Nanobody design against a bacterial tRNA methyltransferase family protein

The target was a bacterial protein of the tRNA (uracil-5-)-methyltransferase family, possibly represented here by a single domain. The site comprised two helical stretches, a strand and the adjoining loops. The binder was a nanobody, numbered sequentially along its chain rather than by an antibody scheme. All structures and outcomes were computed, and none was measured.

Target sequence: MSADDIRALGAFDKFLIDPPREGALAVSKALADIAQSGEGPLPRRIVYVSCNPSTLARDAGLLVHEAGYRLKGAGVVNMFPHTSHVESIALFERD

Starting nanobody: QVQLQESGGGLVQPGGSLRLSCAASGTIISTRAMGWYRQAPGKERELVASIFPENVLGYAESVEGRFTISRDNVKNTLYLQMNSLKPEDTAMYYCRDGNSGSWGQGTQVTVSS

Predicted structure:
């Protein structure tokens, strides 16, 4: 997934990101590229669902520091009570 | 050649549900930026939902929480589940492959009491 993929479809208000274990590095970089270039649409809100705290932290760093988002909230859910798997939900916003 | 065929439109009452389908050939939709657009009479075509590689979904504020985009990679088919339909959702709905720029023919959705 690249910044050109986002530019090709046009403007929308919200992204929902539910990435694999490797996280959402490609989309986080694509959003940062659009924010820094000023060319292309950016969603005002991002909901990021993650099962991996390390990749969430990496991707959140790009979103906040490179793409200009603010982290508005975060929560944790145990979607599988008989396992150690925990889902994190993070909300990002920008103007 | 990318070919896209929408189906599943129709007449429904306010508060109802419809599921649109977009059968694709000549492309592998799992690798593509795909979108659903709509155009009401006298208005410009607008993007309402998008799906990207790596499970990234996008929505317009006007449909957030009511519409869900998805795909079946085995059937190579894109879907739009539309719940809690309102009269303002009345439009011709089109699917699009953003990478090729190809459009489907459209399917009409009419929400009326």
């Amino acid at each position: 997934m690249s910044a050109d993929d986002i530019r090709a479809l046009g403007a929308f208000d919200k992204f929902l990101i539910d990435p694999p274990r490797e996280g959402a590095l490609a989309v986080s970089k694509a959003l940062a590229d659009i924010a820094q270039s000023g060319e292309g649409p950016l969603p005002r809100r991002i909901v990021y669902v993650s099962c991996n705290p390390s990749t969430l932290a990496r991707d959140a760093g790009l979103l906040v520091h490179e793409a200009g988002y603010r982290l508005k909230g975060a929560g944790v859910v145990n979607m599988f009570p008989h396992t150690s798997h925990v889902e994190s939900i993070a909300l990002f916003e920008r103007d | 050649q990318v070919q896209l065929q929408e189906s599943g439109g129709g007449l429904v009452q306010p508060g109802g549900s419809l599921r649109l389908s977009c059968a694709a050939s000549g492309t592998i939709i799992s690798t593509r930026a795909m979108g659903w657009y709509r155009q009401a009479p006298g208005k410009e075509r607008e993007l309402v939902a998008s799906i990207f590689p790596e499970n990234v979904l996008g929505y317009a504020e006007s449909v957030e929480g009511r519409f869900t985009i998805s795909r079946d990679n085995v059937k190579n088919t894109l879907y739009l589940q539309m719940n809690s339909l309102k009269p303002e959702d009345t439009a011709m709905y089109y699917c699009r492959d953003g990478n090729s720029g190809s459009w489907g023919q459209g399917t009409q959705v009419t929400v009326s009491s």

In the starting model, the binder's CDR2 loop paired backbone to backbone with the target strand, through N55, L57 and Y59. Binder F52 and V56 lay against a hydrophobic patch that included target M1, F15 and V27, while framework residues Y37 and L47 met target L9. Each design was made from, and compared with, the best so far, termed the parent. Edits were carried forward only where stated.

Following N55M in CDR2, the binder was predicted to bind less tightly. Methionine kept the backbone pairing with target D18 but lost asparagine's packing and its additional hydrogen bond to that residue's backbone. Binder N99 also lost its bond to target D5. A short polar side chain probably suited this end of the strand better.

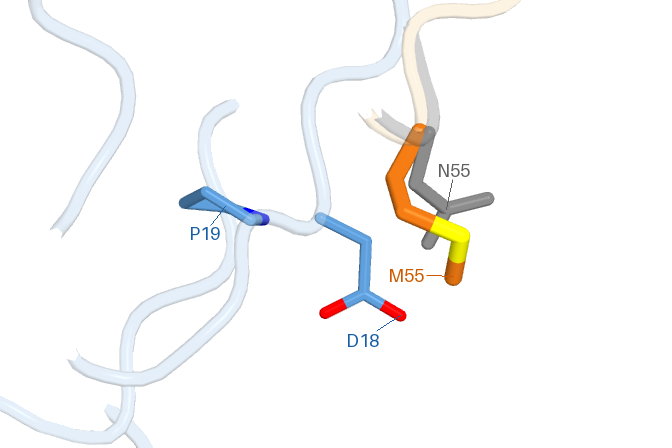
N55M beside target D18 and P19, with the old side chain gray, the new one orange and target residues blue. Throughout, dashed lines are the polar contacts of just the one model drawn; some don't hold up in repeat predictions, and the text doesn't count them.

With L57S swapped into CDR2, predicted binding stayed about the same, and the parent was retained. Serine gave up leucine's packing on target L16 but preserved the backbone hydrogen bond, suggesting that the main chain mattered more here.

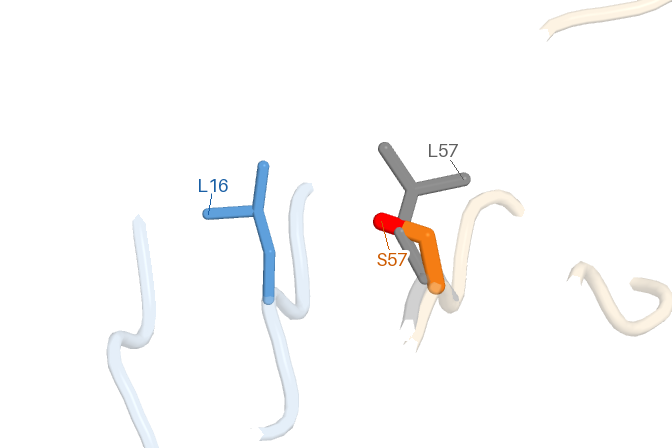
L57S beside target L16.

The CDR2 pair F52L and V56T was a predicted improvement and became the parent. Leucine kept target I6 and F15 and reached V27, releasing M1, D5, L9 and F12. Threonine retained valine's contacts except target M1, which binder P53 picked up. Binder E54 gained packing on target A24 and a hydrogen bond to the L25 backbone, although binder Y59 lost its pairing with target K14. The loop seemed to have settled differently, but neither edit could be credited alone.

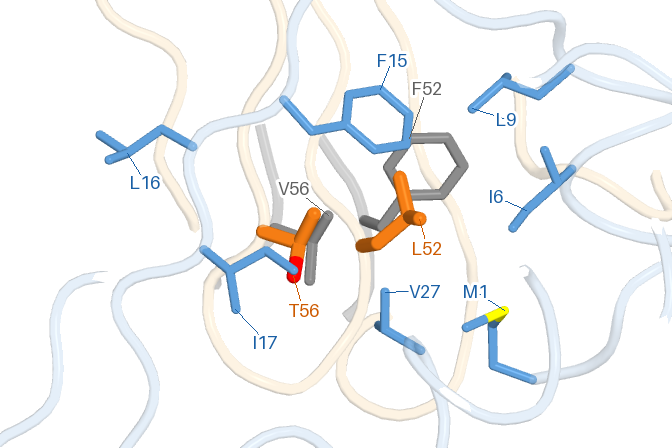
F52L and V56T among target M1, I6, L9, F15, I17 and V27.

After E54L in CDR2, binding was expected to be far weaker, and no reliable complex emerged. The parent's glutamate had hydrogen-bonded to the backbone of target L25, A26 and V27. Backbone amides at the start of a helix commonly favor a carboxylate, and leucine offered them no acceptor.

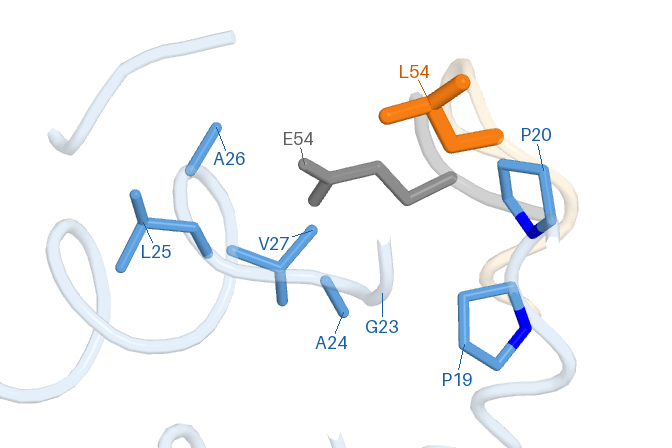
E54L near target A24, L25, A26 and V27.

Substituting E54R also gave a much weaker predicted binder, again without a credible binding arrangement. Arginine is long and polar, but it is positive and donates hydrogen bonds. This suggested that the target's L25 to V27 backbone needed an acceptor, and that polarity alone was insufficient.

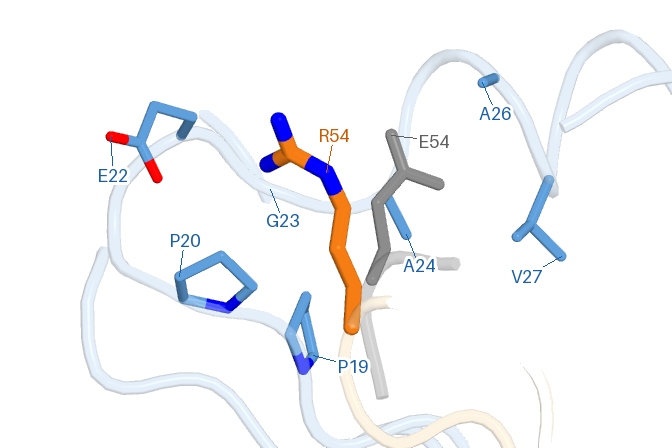
E54R near target E22, A24, A26 and V27.

G98R in CDR3 marked a large predicted regression. Glycine had only grazed the target helix, whereas arginine packed against target D4, D5 and A8 and formed a salt bridge with D5. Binder Y37 lost its packing on target L9, however, and binder A60 left target F12. The added bulk may have disturbed the framework's seating more than the charge pair could repay.

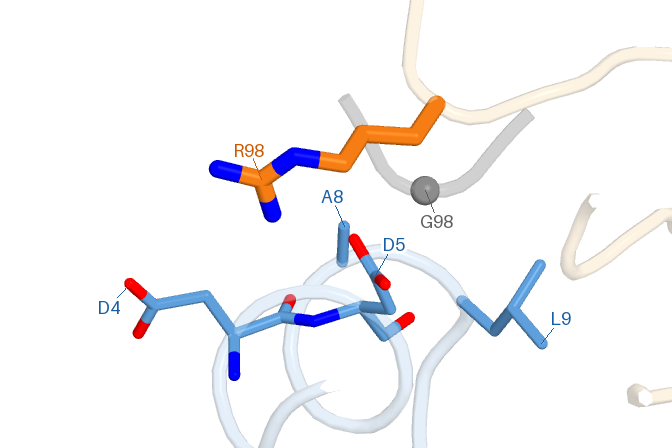
G98R beside target D4, D5, A8 and L9.

Following G58A in CDR2, the binder was predicted to bind more tightly, and this design became the parent. The new methyl group packed on target F12 and F15, which glycine had scarcely reached. Binder A33 regained target L9, while binder A60 lost target F12. Alanine plausibly filled a small hydrophobic gap and steadied the strand.

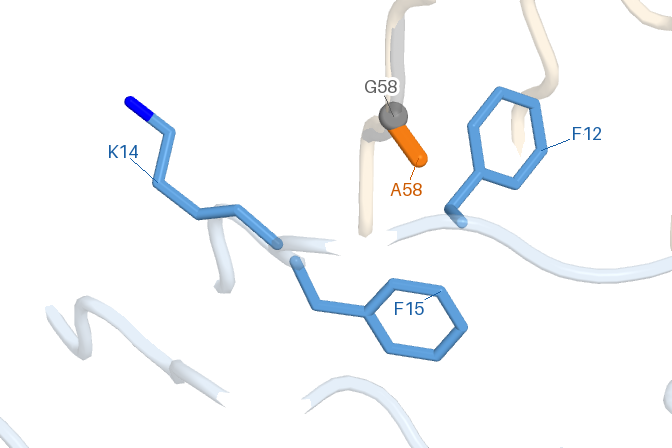
G58A beside target F12, K14 and F15.

Swapping in A33V in CDR1 left a far weaker binder by prediction. Valine kept alanine's contact with target D5 but lost L9, and binder L47, S50 and L52 lost target G10, F12 and I6, respectively. Hydrogen bonds were gained to target K14 and A8, so the contacts did not clearly explain so large a decline.

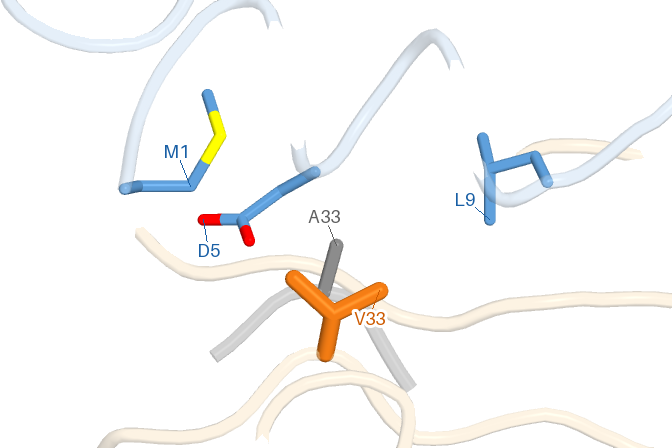
A33V near target M1, D5 and L9.

Together, T56P and Y59R in CDR2 were a large computed step backward. The binder shifted on the target, and proline kept only V27 of threonine's target partners, losing F15 and I17. Arginine, like the tyrosine before it in this parent, made little contact. Binder E54 lost its hold on target A24 and L25. Proline's constrained backbone may have distorted the loop, although the edits were not separated.

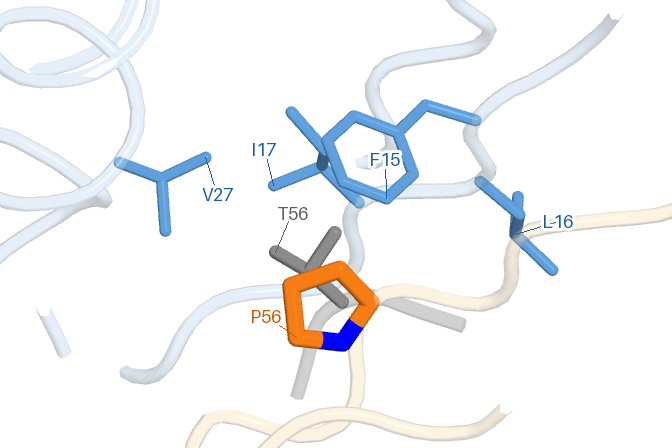
T56P near target F15, L16, I17 and V27.

With L52A, the binder was expected to bind less tightly. Alanine touched target M1 and L9 in place of leucine's I6, F15 and V27. Binder T56 lost target I17, and binder Y37 lost its hydrogen bond to the target L9 backbone. A methyl group was probably too small for this hydrophobic patch.

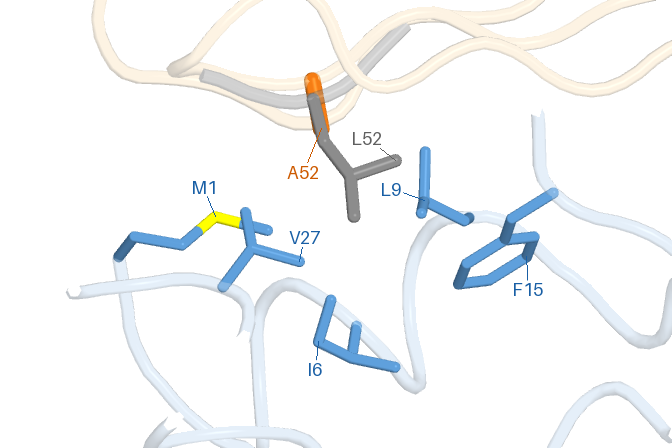
L52A among target M1, I6, L9, F15 and V27.

Introducing A33I produced a stronger predicted binder, which became the parent. Isoleucine packed on target D5 and no longer on L9. Binder Y59 recovered its backbone pairing with target D13 and K14, while binder L52 gained target M1 and lost I6 and F15. The restored pairing may have helped, but valine had made the same direct contact and recovered part of that pairing, so their opposite outcomes remained largely unexplained.

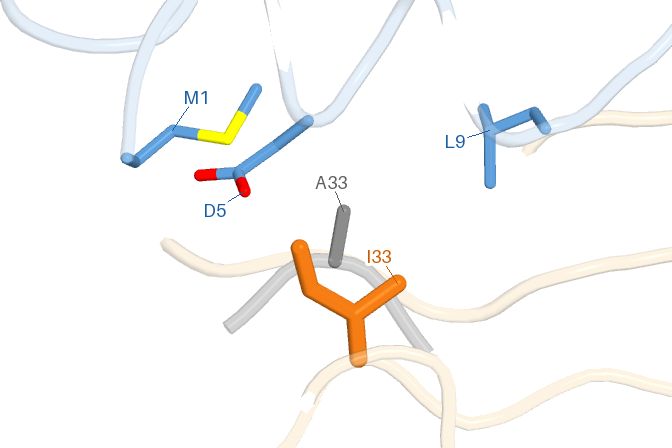
A33I near target M1, D5 and L9.

E54W was a large predicted regression. Tryptophan packed on target P20 and A26 but made none of glutamate's hydrogen bonds to the target backbone, and binder T56 lost target I17 and V27. As with leucine and arginine, the missing carboxylate was the likely cause.

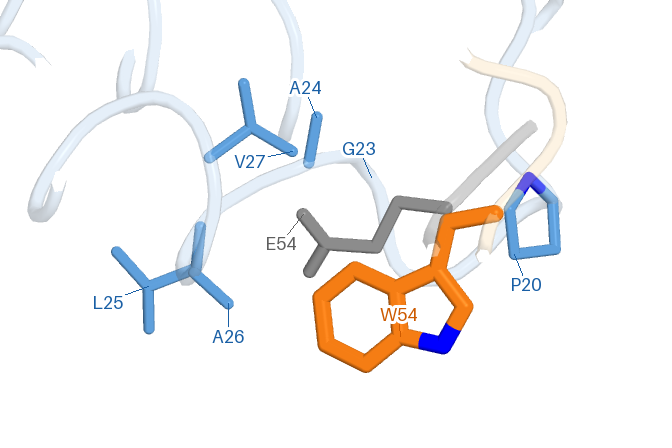
E54W near target P20, L25, A26 and V27.

Following the reversion L52F, predicted binding was far weaker. Phenylalanine touched target M1 and L9, just as leucine had in the parent. However, binder P53 lost target M1, and binder E54 lost target A24 and its bond to L25. The larger ring may have displaced the loop, which supported a preference for leucine in this background.

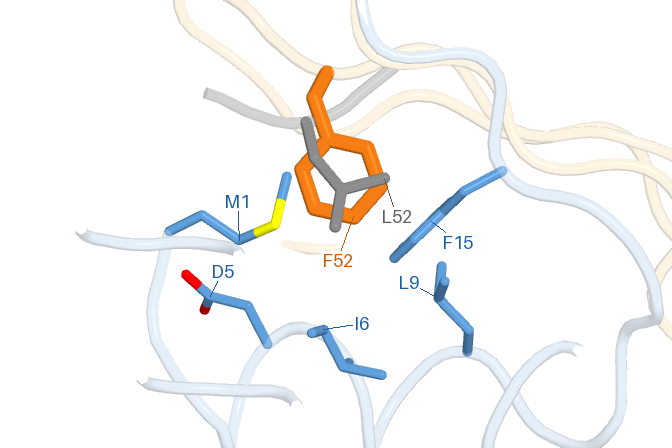
L52F among target M1, D5, I6, L9 and F15.

Swapping in S50M and E54V, both in CDR2, gave a much weaker predicted binder with no dependable placement. Serine had only brushed target L9, while glutamate had bonded to the target's L25 to V27 backbone. Losing those bonds could have sufficed, given the earlier substitutions, so methionine's effect remained unknown.

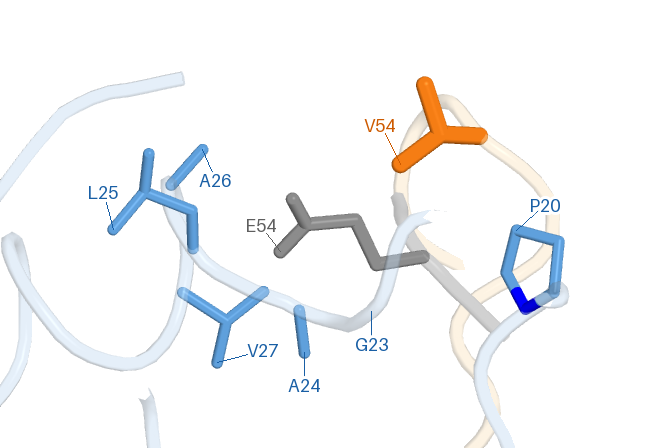
E54V near target A24, L25, A26 and V27.

The CDR2 combination P53G and Y59L fell far below the parent in predicted binding and yielded no trustworthy complex. Proline had packed on target M1, and tyrosine had paired with the backbone of target D13 and K14. Glycine may have loosened the loop, or leucine may have unsettled the pairing.

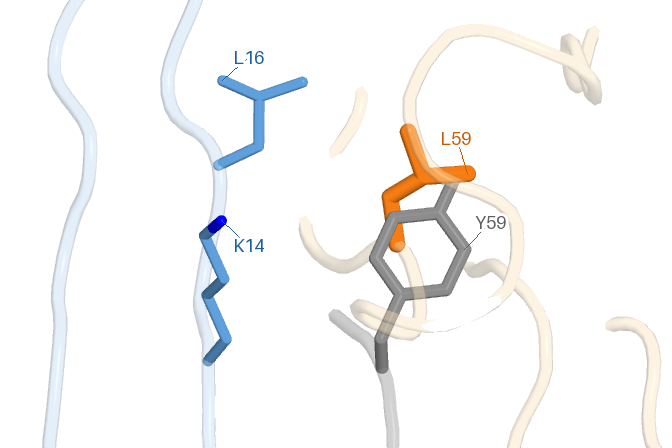
Y59L near target K14 and L16.

After T56I and L57S, the binder was expected to bind far less tightly and could not be placed with confidence. Threonine had packed on target F15, I17 and V27, and leucine on target L16. Since L57S had been roughly neutral alone, crowding by isoleucine was plausible, but that earlier comparison had involved a different parent.

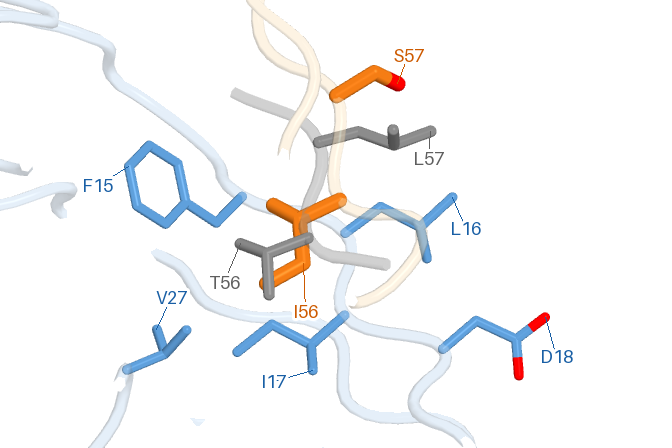
T56I and L57S near target F15, L16, I17, D18 and V27.

Introducing S50D with T56V made a far weaker binder in the prediction. Valine kept threonine's contacts, while aspartate pressed against target L9 and F12, where serine had made little contact. Hydrogen bonds from binder Y37 to target L9 and from binder Y59 to target D13 disappeared. A charge against hydrophobic residues was the likelier problem, though it was not tested alone.

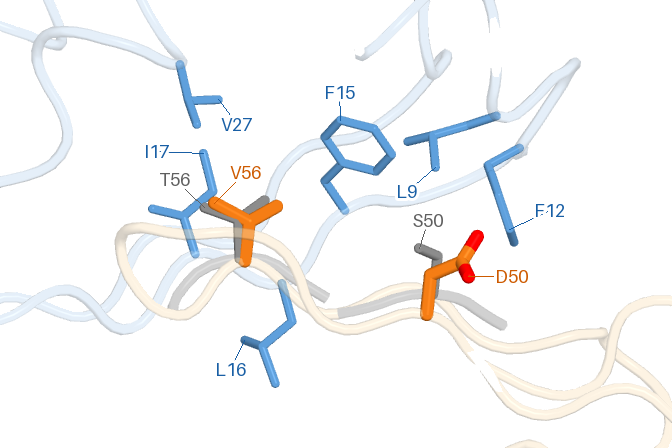
T56V and S50D near target L9, F12, F15, I17 and V27.

I33T amounted to a large predicted regression. Threonine only skimmed target D5 and L9, giving up isoleucine's packing on D5, and binder E54 lost its packing on target V27. Both shorter branched residues had thus fared poorly, suggesting that isoleucine's extra reach mattered, although length alone could not explain why alanine had outperformed valine.

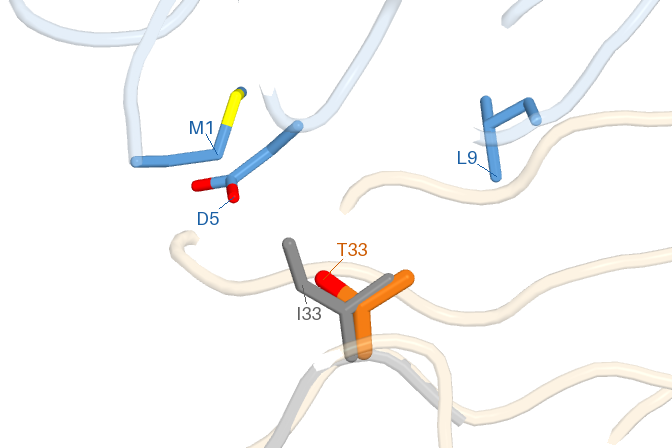
I33T near target M1, D5 and L9.

The best design overall carried A33I, F52L, V56T and G58A. It was predicted to bind far better than the starting nanobody, with a confidently modelled interface.

Final nanobody: QVQLQESGGGLVQPGGSLRLSCAASGTIISTRIMGWYRQAPGKERELVASILPENTLAYAESVEGRFTISRDNVKNTLYLQMNSLKPEDTAMYYCRDGNSGSWGQGTQVTVSS

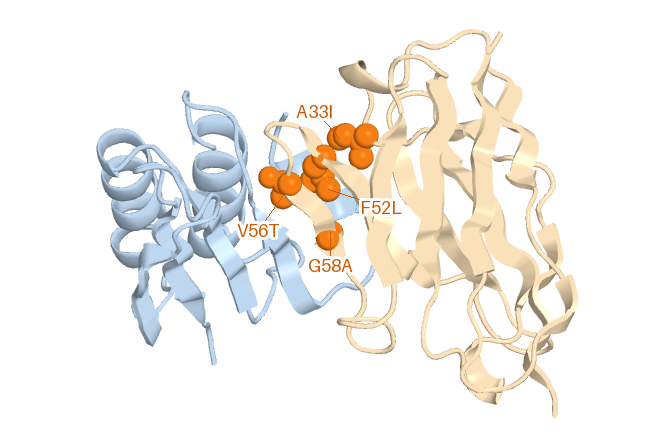
The final complex, with the target pale blue, the binder pale orange and side chains that differ from the start as orange spheres.

The predictions favored a binder whose CDR2 paired with the target strand through N55, L57 and Y59 and presented glutamate at position 54 to the target's L25 to V27 backbone. On the binder, they favored polar asparagine at 55, medium-sized leucine at 52, small alanine at 58 and isoleucine at 33. Compact threonine at 56 fitted against target F15, I17 and V27, though it was never assessed alone, and the side chain at 57 seemed less critical. Binder Y37 and L47 covered target L9, while binder E61 and E64 formed salt bridges with target R44 and K14, but these framework positions were not varied. The predictions disfavored replacing E54, placing alanine or phenylalanine at 52, valine or threonine at 33, methionine at 55 or arginine at 98. Less certainly, they argued against charge at 50 and proline or added bulk at 56.